# Mutations in a minibinder against a Bifidobacterium Nif11 domain-containing protein

The target is a Nif11 domain-containing protein from Bifidobacterium.

Target sequence: MDVKALADKLRKVTTISEVIEVAKENGVDLNLEQADMMLSDLFQAESEAAELNGETVEQVVEKYFNK

Starting minibinder: SLLEEEIEEAAEEILELIEEIEELAEEAKKVSPKQYKLLKKIVAQYKESFELFKKEDDPREKLKLQKLSIKHLRRHIKTDKKFLEKAELKAANQ

Nothing here is measured experimentally: all structures and effects on binding are computational predictions.

## Glu48→Arg

Binder Glu48, in helix 2, only grazes target Thr15. The candidate carrying Arg here performs about as well in silico as the starting design, which remains the parent, meaning the best design so far.

Arg48 rests against Thr15, while binder Gln45 loses its hydrogen bond to the backbone of target Ile16. The tolerated reversal suggests that charge matters little at this position.

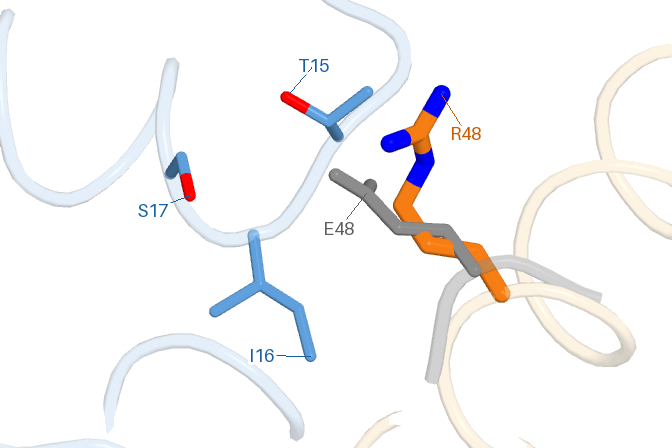
Glu48→Arg near target Thr15, Ile16 and Ser17, with the old side chain gray, the new one orange and target residues blue. In every panel, a dashed line is a polar contact in that particular model; the description keeps to bonds found in a majority of the models.

## Gln45→Ala/His72→Asn

Binder Gln45, in helix 2, contacts target Thr15, Ile16, Leu39 and Phe43 and hydrogen-bonds to the Ile16 backbone. His72, in helix 3, lies against target Asp36, Met37 and Ser40. The pair of mutations is predicted to strengthen binding, and this candidate becomes the parent.

Ala45 retains only the Phe43 contact, and Asn72 hydrogen-bonds to Ser40. Binder Phe53 now reaches target Ile16, and Leu68 reaches target Asp36. Smaller side chains may let both helices settle more closely, although neither mutation can be credited alone.

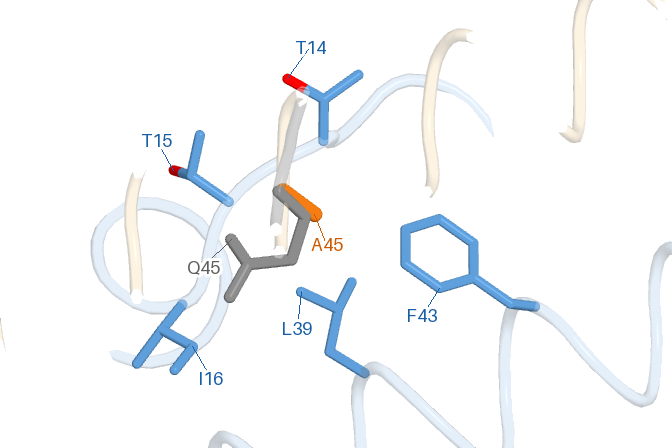
Gln45→Ala with target Thr14, Thr15, Ile16, Leu39 and Phe43.

## Ile42→Asn/Phe53→Met

In binder helix 2, Ile42 sits against target Phe43 and Phe53 against target Ile16. The candidate underperforms the parent in silico by a wide margin and is discarded.

Asn42 still meets Phe43, but binder Leu38 and Lys41 lose hold of that ring. Met53 leaves Ile16 and only brushes target Leu32, and binder Glu61 comes close to the like-charged target Glu33. A polar amide beside Phe43 and the loss of an aromatic group at Ile16 could each disrupt hydrophobic packing.

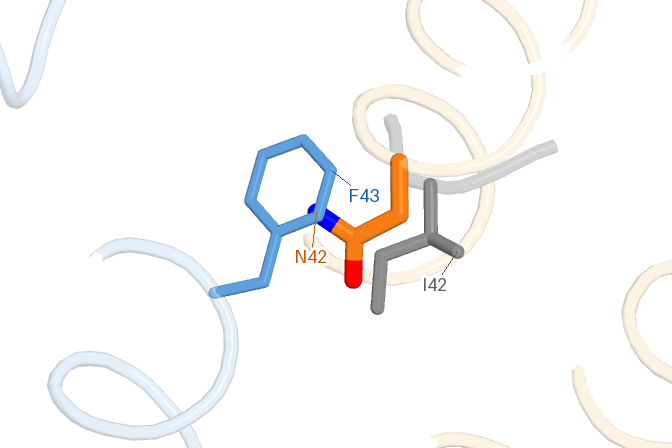
Ile42→Asn beside target Phe43.

## Glu5→Lys

Binder Glu5, in helix 1, has no lasting contact with the target. Reversing its charge leaves predicted binding essentially unchanged, so the parent is retained.

Lys5 is also away from the interface, which probably accounts for the result. Binder His76 loses packing against target Phe43 and Gln44, at no evident cost.

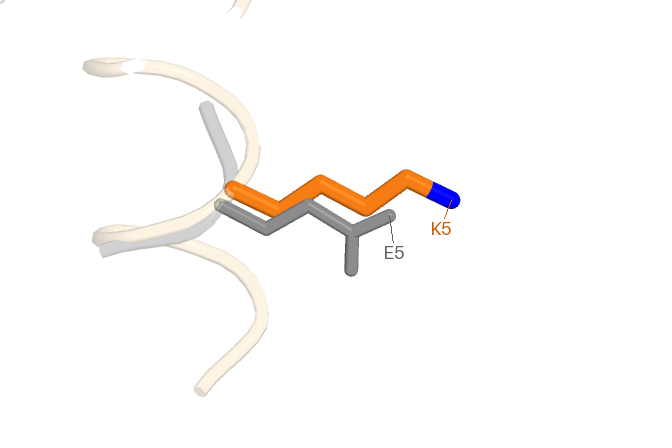
Glu5→Lys, with no target residue close enough to draw.

## Leu52→Val/Glu61→Tyr

Binder Leu52, in helix 2, is by now only in marginal contact with target Leu32. Glu61, in helix 3, has no stable partner on the target. This candidate outperforms the parent in silico, and both mutations are carried forward.

Val52 nestles against target Ile16 and Leu32, and Tyr61 hydrogen-bonds to the backbone of target Glu33. The compact valine may fit this hydrophobic patch better, while tyrosine removes a negative charge near an acidic stretch of the target. Their separate contributions are unknown.

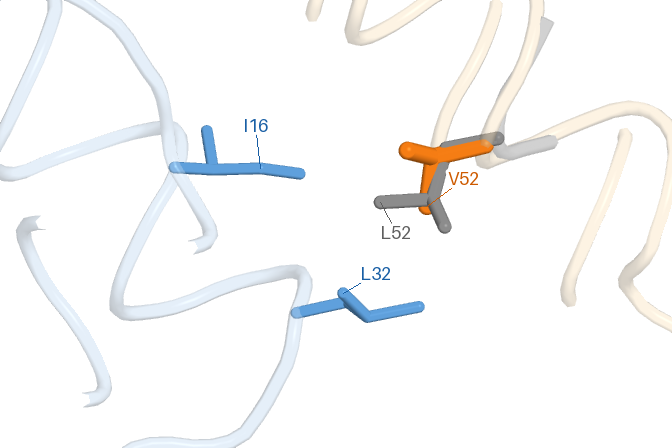
Leu52→Val with target Ile16 and Leu32.

## Ser49→His/Asp80→Arg

Binder Ser49, in helix 2, lightly touches target Ile16 and Asp36, whereas Asp80, in helix 3, makes no persistent contact. Together the mutations are predicted to weaken binding, and neither is kept.

His49 presses against Ile16, binder Val52 loses its contact with that residue, and Arg80 just reaches target Gln44. The larger ring may crowd the space around Ile16, but an effect of Arg80 cannot be excluded.

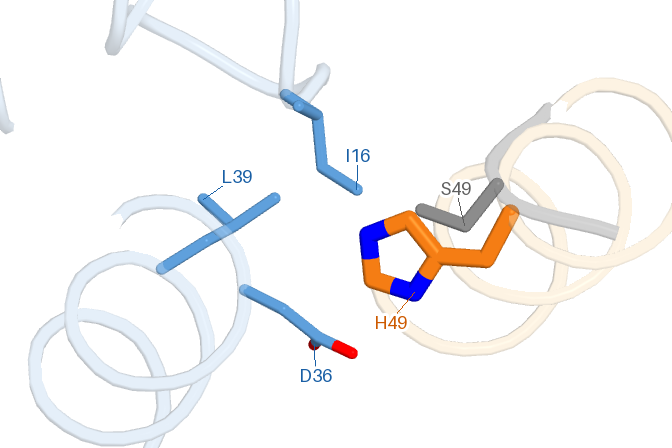
Ser49→His with target Ile16, Asp36 and Leu39.

## Ala28→Ile

Binder Ala28 lies in helix 1 and does not engage the target. With Ile in its place, the candidate is about level with the parent in silico and is not adopted.

Ile28 finds no target partner, so its extra hydrophobic surface probably adds nothing to the interface. A salt bridge appears elsewhere, between binder Lys82 and target Glu51, without a discernible benefit.

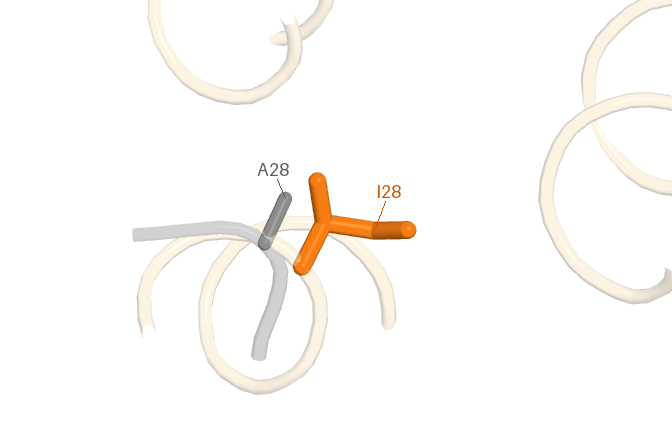
Ala28→Ile, with no target residue within drawing range.

## Lys55→Gly/Lys71→Ser

Neither binder Lys55, in helix 2, nor Lys71, in helix 3, holds a contact with the target. Replacing both has no appreciable effect on predicted binding, and the parent stands.

Gly55 and Ser71 likewise stay clear of the target. These lysines appear dispensable for the modelled interface, although glycine generally makes a helix less stable.

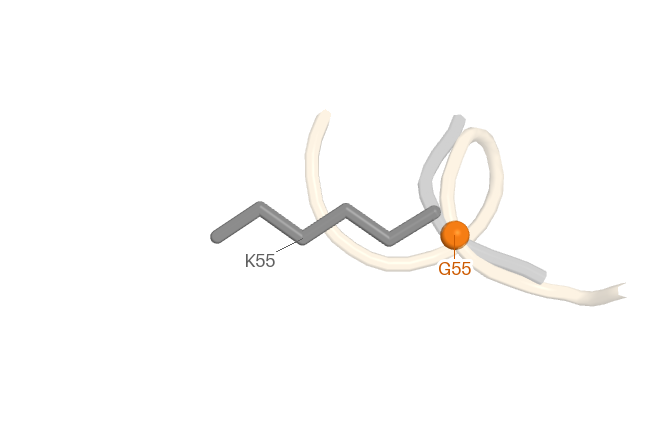
Lys55→Gly, with no target residue near enough to show.

## Lys41→Arg/Leu68→Ala

Binder Lys41, in helix 2, forms a salt bridge with target Glu46, hydrogen-bonds to the backbone of target Arg11 and lies across Thr14 and Phe43. Leu68, in helix 3, covers target Glu33, Asp36 and Met37. In silico, the candidate roughly matches the parent, which is kept.

Arg41 preserves the salt bridge, the Arg11 bond and the Phe43 contact, and adds a bond to the target Val13 backbone. Ala68 gives up nearly all of the leucine's packing. Either both mutations are mild, or a gain at one offsets a loss at the other.

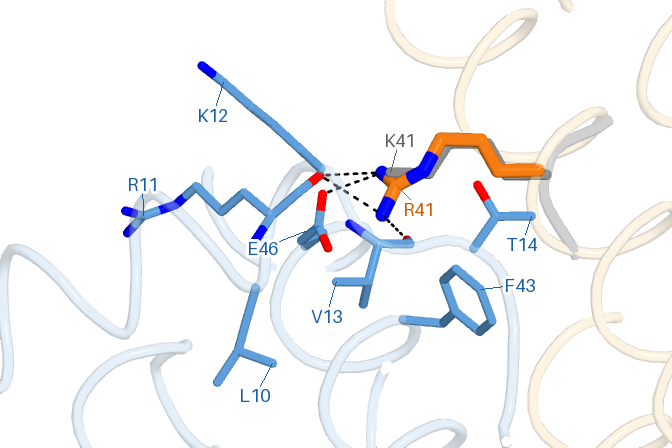
Lys41→Arg with target Leu10, Arg11, Lys12, Val13, Thr14, Phe43 and Glu46.

## Ser49→Pro/His76→Arg

Binder Ser49 skims target Ile16 and Asp36, and His76, in helix 3, hydrogen-bonds to target Ser40 and Gln44. These mutations are predicted to weaken binding severely, and the candidate is dropped.

Arg76 bonds instead to target Ser47 and the Phe43 backbone. Pro49 contacts target Ile16, but binder Val52 and Phe53 both lose it, and Tyr61 loses its bond to target Glu33. Proline may distort helix 2, and arginine may be too long for the histidine's site; either could account for the loss.

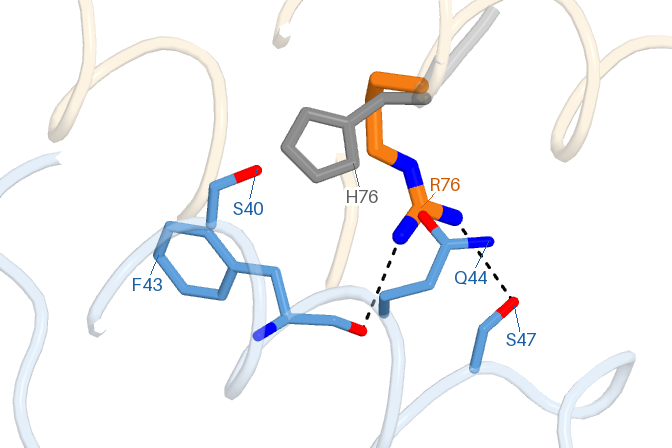
His76→Arg with target Ser40, Phe43, Gln44 and Ser47.

## Lys64→Arg

Binder Lys64, in helix 3, lies alongside target Glu33 and forms a salt bridge with it. Predicted binding is much the same after the mutation, so Lys stays.

Arg64 reproduces both interactions, suggesting that either long, positively charged side chain suits this acidic partner.

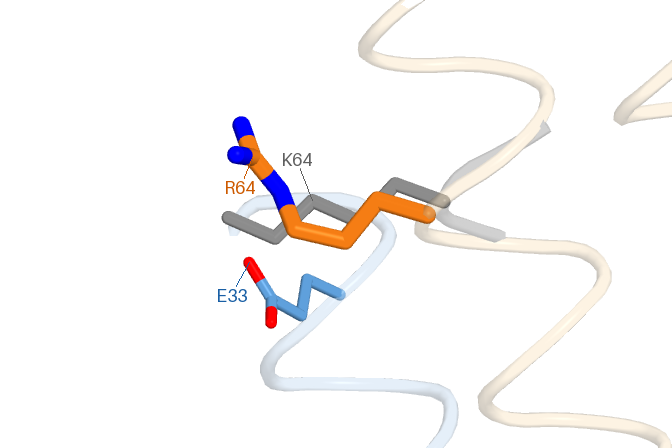
Lys64→Arg beside target Glu33.

## Ala44→Ile

Binder Ala44, in helix 2, makes no sustained contact with the target. The mutation is predicted to strengthen binding, and the candidate takes over as parent.

Ile44 reaches target Thr14. Nearby, binder Lys41 gains a hydrogen bond to the target Val13 backbone, and binder Glu48 gains one to target Thr15. As the only mutation, Ile44 can take the credit. Its branched hydrocarbon side chain probably fills a gap beside this target loop and steadies the neighboring polar contacts.

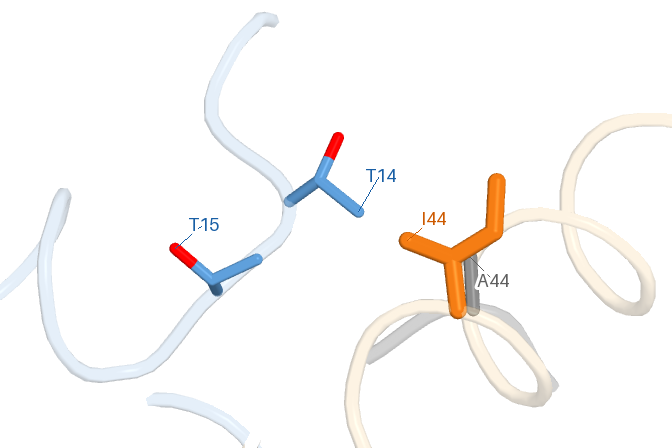
Ala44→Ile with target Thr14 and Thr15.

## Lys41→Asp/Tyr46→Leu

Binder Lys41 pairs with target Glu46, bonds to the Arg11 and Val13 backbones and touches Thr14 and Phe43. Binder Tyr46, also in helix 2, leans on target Phe43. The candidate underperforms in silico, leaving the parent in place.

Asp41 still touches Thr14 and Phe43 but loses the salt bridge and backbone bonds, while Leu46 loses contact with the target. A short, acidic side chain is a poor match for backbone carbonyls and a glutamate. This is a plausible cause, though the lost aromatic contact may contribute.

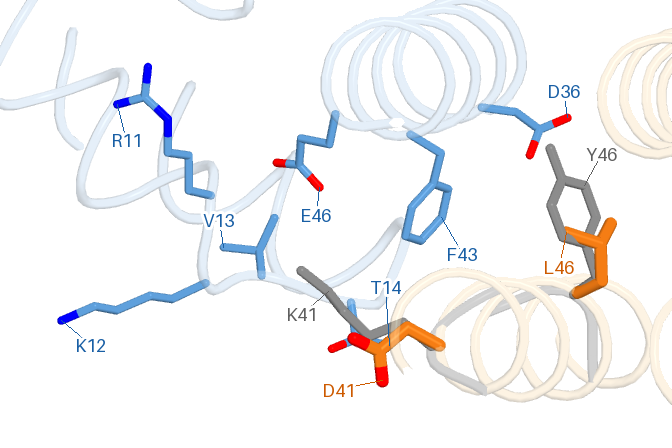
Lys41→Asp/Tyr46→Leu with target Arg11, Lys12, Val13, Thr14, Asp36, Phe43 and Glu46.

## Ile42→Met/Arg75→Met

Binder Ile42 contacts target Phe43. Arg75, in helix 3, hydrogen-bonds to target Ser40, forms a salt bridge with Asp41 and lies against Gln44. The mutations neither strengthen nor weaken predicted binding appreciably and are not carried forward.

Met42 maintains hydrophobic contact with Phe43, whereas Met75 keeps only the Gln44 contact. Several polar interactions disappear, including the salt bridge from binder Lys41 to target Glu46. The contacts do not explain why this costs so little.

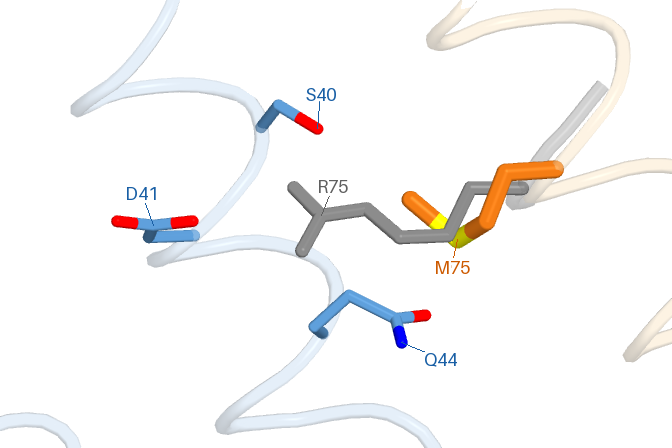
Arg75→Met with target Ser40, Asp41 and Gln44.

## Gln35→His/Glu48→Val

Binder Gln35, in helix 2, hydrogen-bonds to target Ser47 and the backbone of target Glu48. The binder's own Glu48 now bonds to target Thr15 and Ser17. The candidate performs comparably to the parent in silico and does not replace it.

His35 makes only glancing contact with Ser47, and Val48 rests on Thr15 without hydrogen bonding. The lost bonds may be worth little because water competes for them at the edges of the interface.

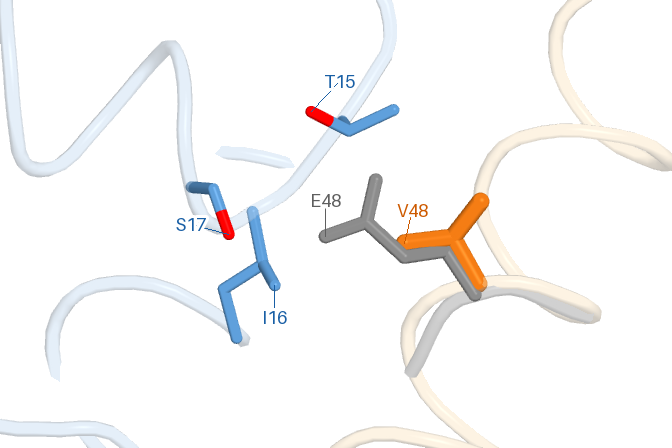
Glu48→Val with target Thr15, Ile16 and Ser17.

## Tyr46→Met/Phe83→Leu

Binder Tyr46 touches target Phe43, and Phe83, in helix 3, lies over target Glu48 and Ala49. Predicted binding holds about steady, and the parent is unchanged.

Met46 has no stable target contact, and Leu83 shifts to target Ser47 and Glu51. Binder Ser32 and Gln35 lose their hydrogen bonds to the target, while Asp80 gains one to target Ser47. Because the Tyr46 contact is lost here without a clear penalty, Asp41 becomes the likelier cause of the setback with Lys41→Asp/Tyr46→Leu.

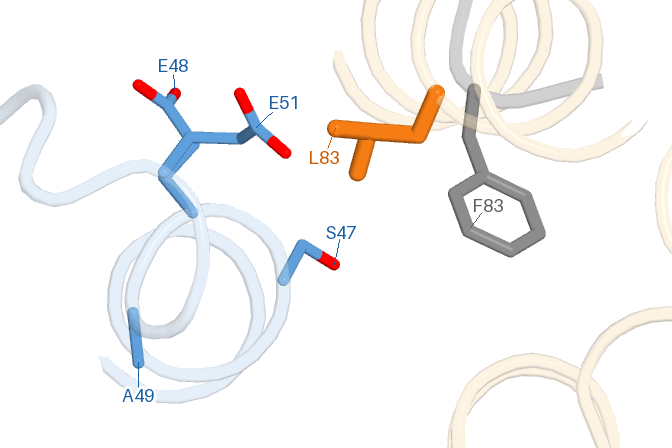
Phe83→Leu with target Ser47, Glu48, Ala49 and Glu51.

## Leu38→His

Binder Leu38, in helix 2, sits against target Phe43, Glu46 and Ser47. The candidate shows no clear advantage or disadvantage in silico, so Leu is retained.

His38 still contacts Phe43 and Glu46 and adds a hydrogen bond to the Phe43 backbone, while binder Gln35 loses its bonds to the target. These gains and losses may roughly cancel.

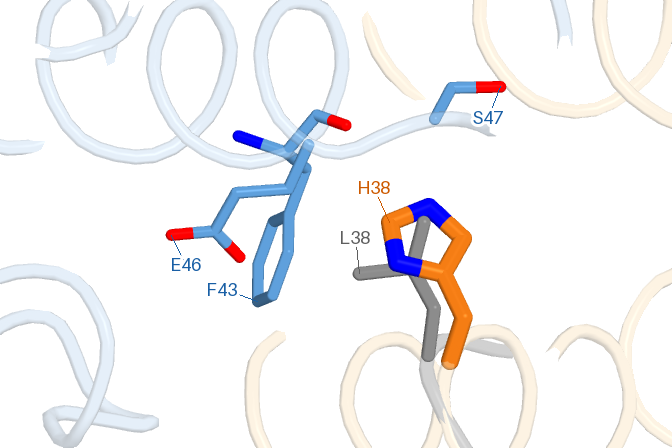
Leu38→His with target Phe43, Glu46 and Ser47.

## Final design

The best design carries Ala44→Ile/Gln45→Ala/Leu52→Val/Glu61→Tyr/His72→Asn. It far outperforms the starting design in silico, and its interface is predicted with confidence.

Final sequence: SLLEEEIEEAAEEILELIEEIEELAEEAKKVSPKQYKLLKKIVIAYKESFEVFKKEDDPRYKLKLQKLSIKNLRRHIKTDKKFLEKAELKAANQ

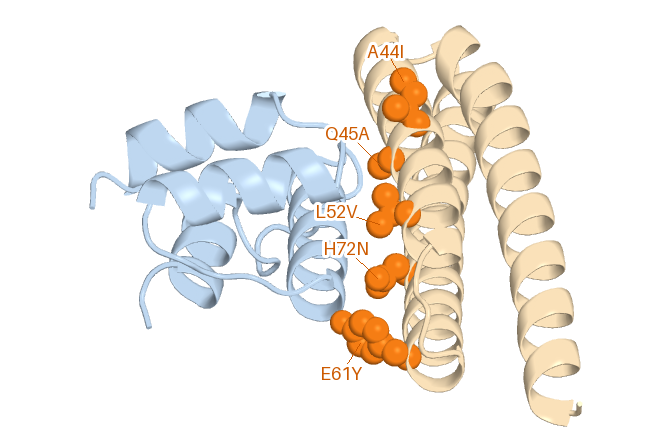
The final complex, with the target pale blue, the binder pale orange and side chains that differ from the start as orange spheres.

## What the predictions favor for this target

The predictions favor hydrophobic packing by binder helix 2. Target Phe43 is best met by a nonpolar residue at 42 and a small Ala45, with Leu or His at 38. Target Ile16 and Leu32 suit the combination of Val52 and Phe53 with a small residue at 49. Target Thr14 favors Ile44, the only gain traced to a single mutation. Position 41 suits Lys or Arg, which can reach both target Glu46 and the loop backbone.

Along helix 3, the predictions favor compact hydrogen-bonding residues, Asn72 and His76, facing target Ser40 and Gln44. Lys or Arg at 64 complements target Glu33. Tyr61 belongs to a favorable pair, although its hydrogen bond is absent from the final model. Binder positions 35, 46, 48, 68, 75 and 83 tolerate the loss or rearrangement of contacts, and the helix 1 mutations make little difference.

The combinations to avoid put a polar residue at 42 while removing Phe53, an acid at 41 with Leu46, His at 49 with Arg80, or Pro at 49 with Arg76. Each is predicted to weaken binding as a pair, so the blame on any single residue remains an inference.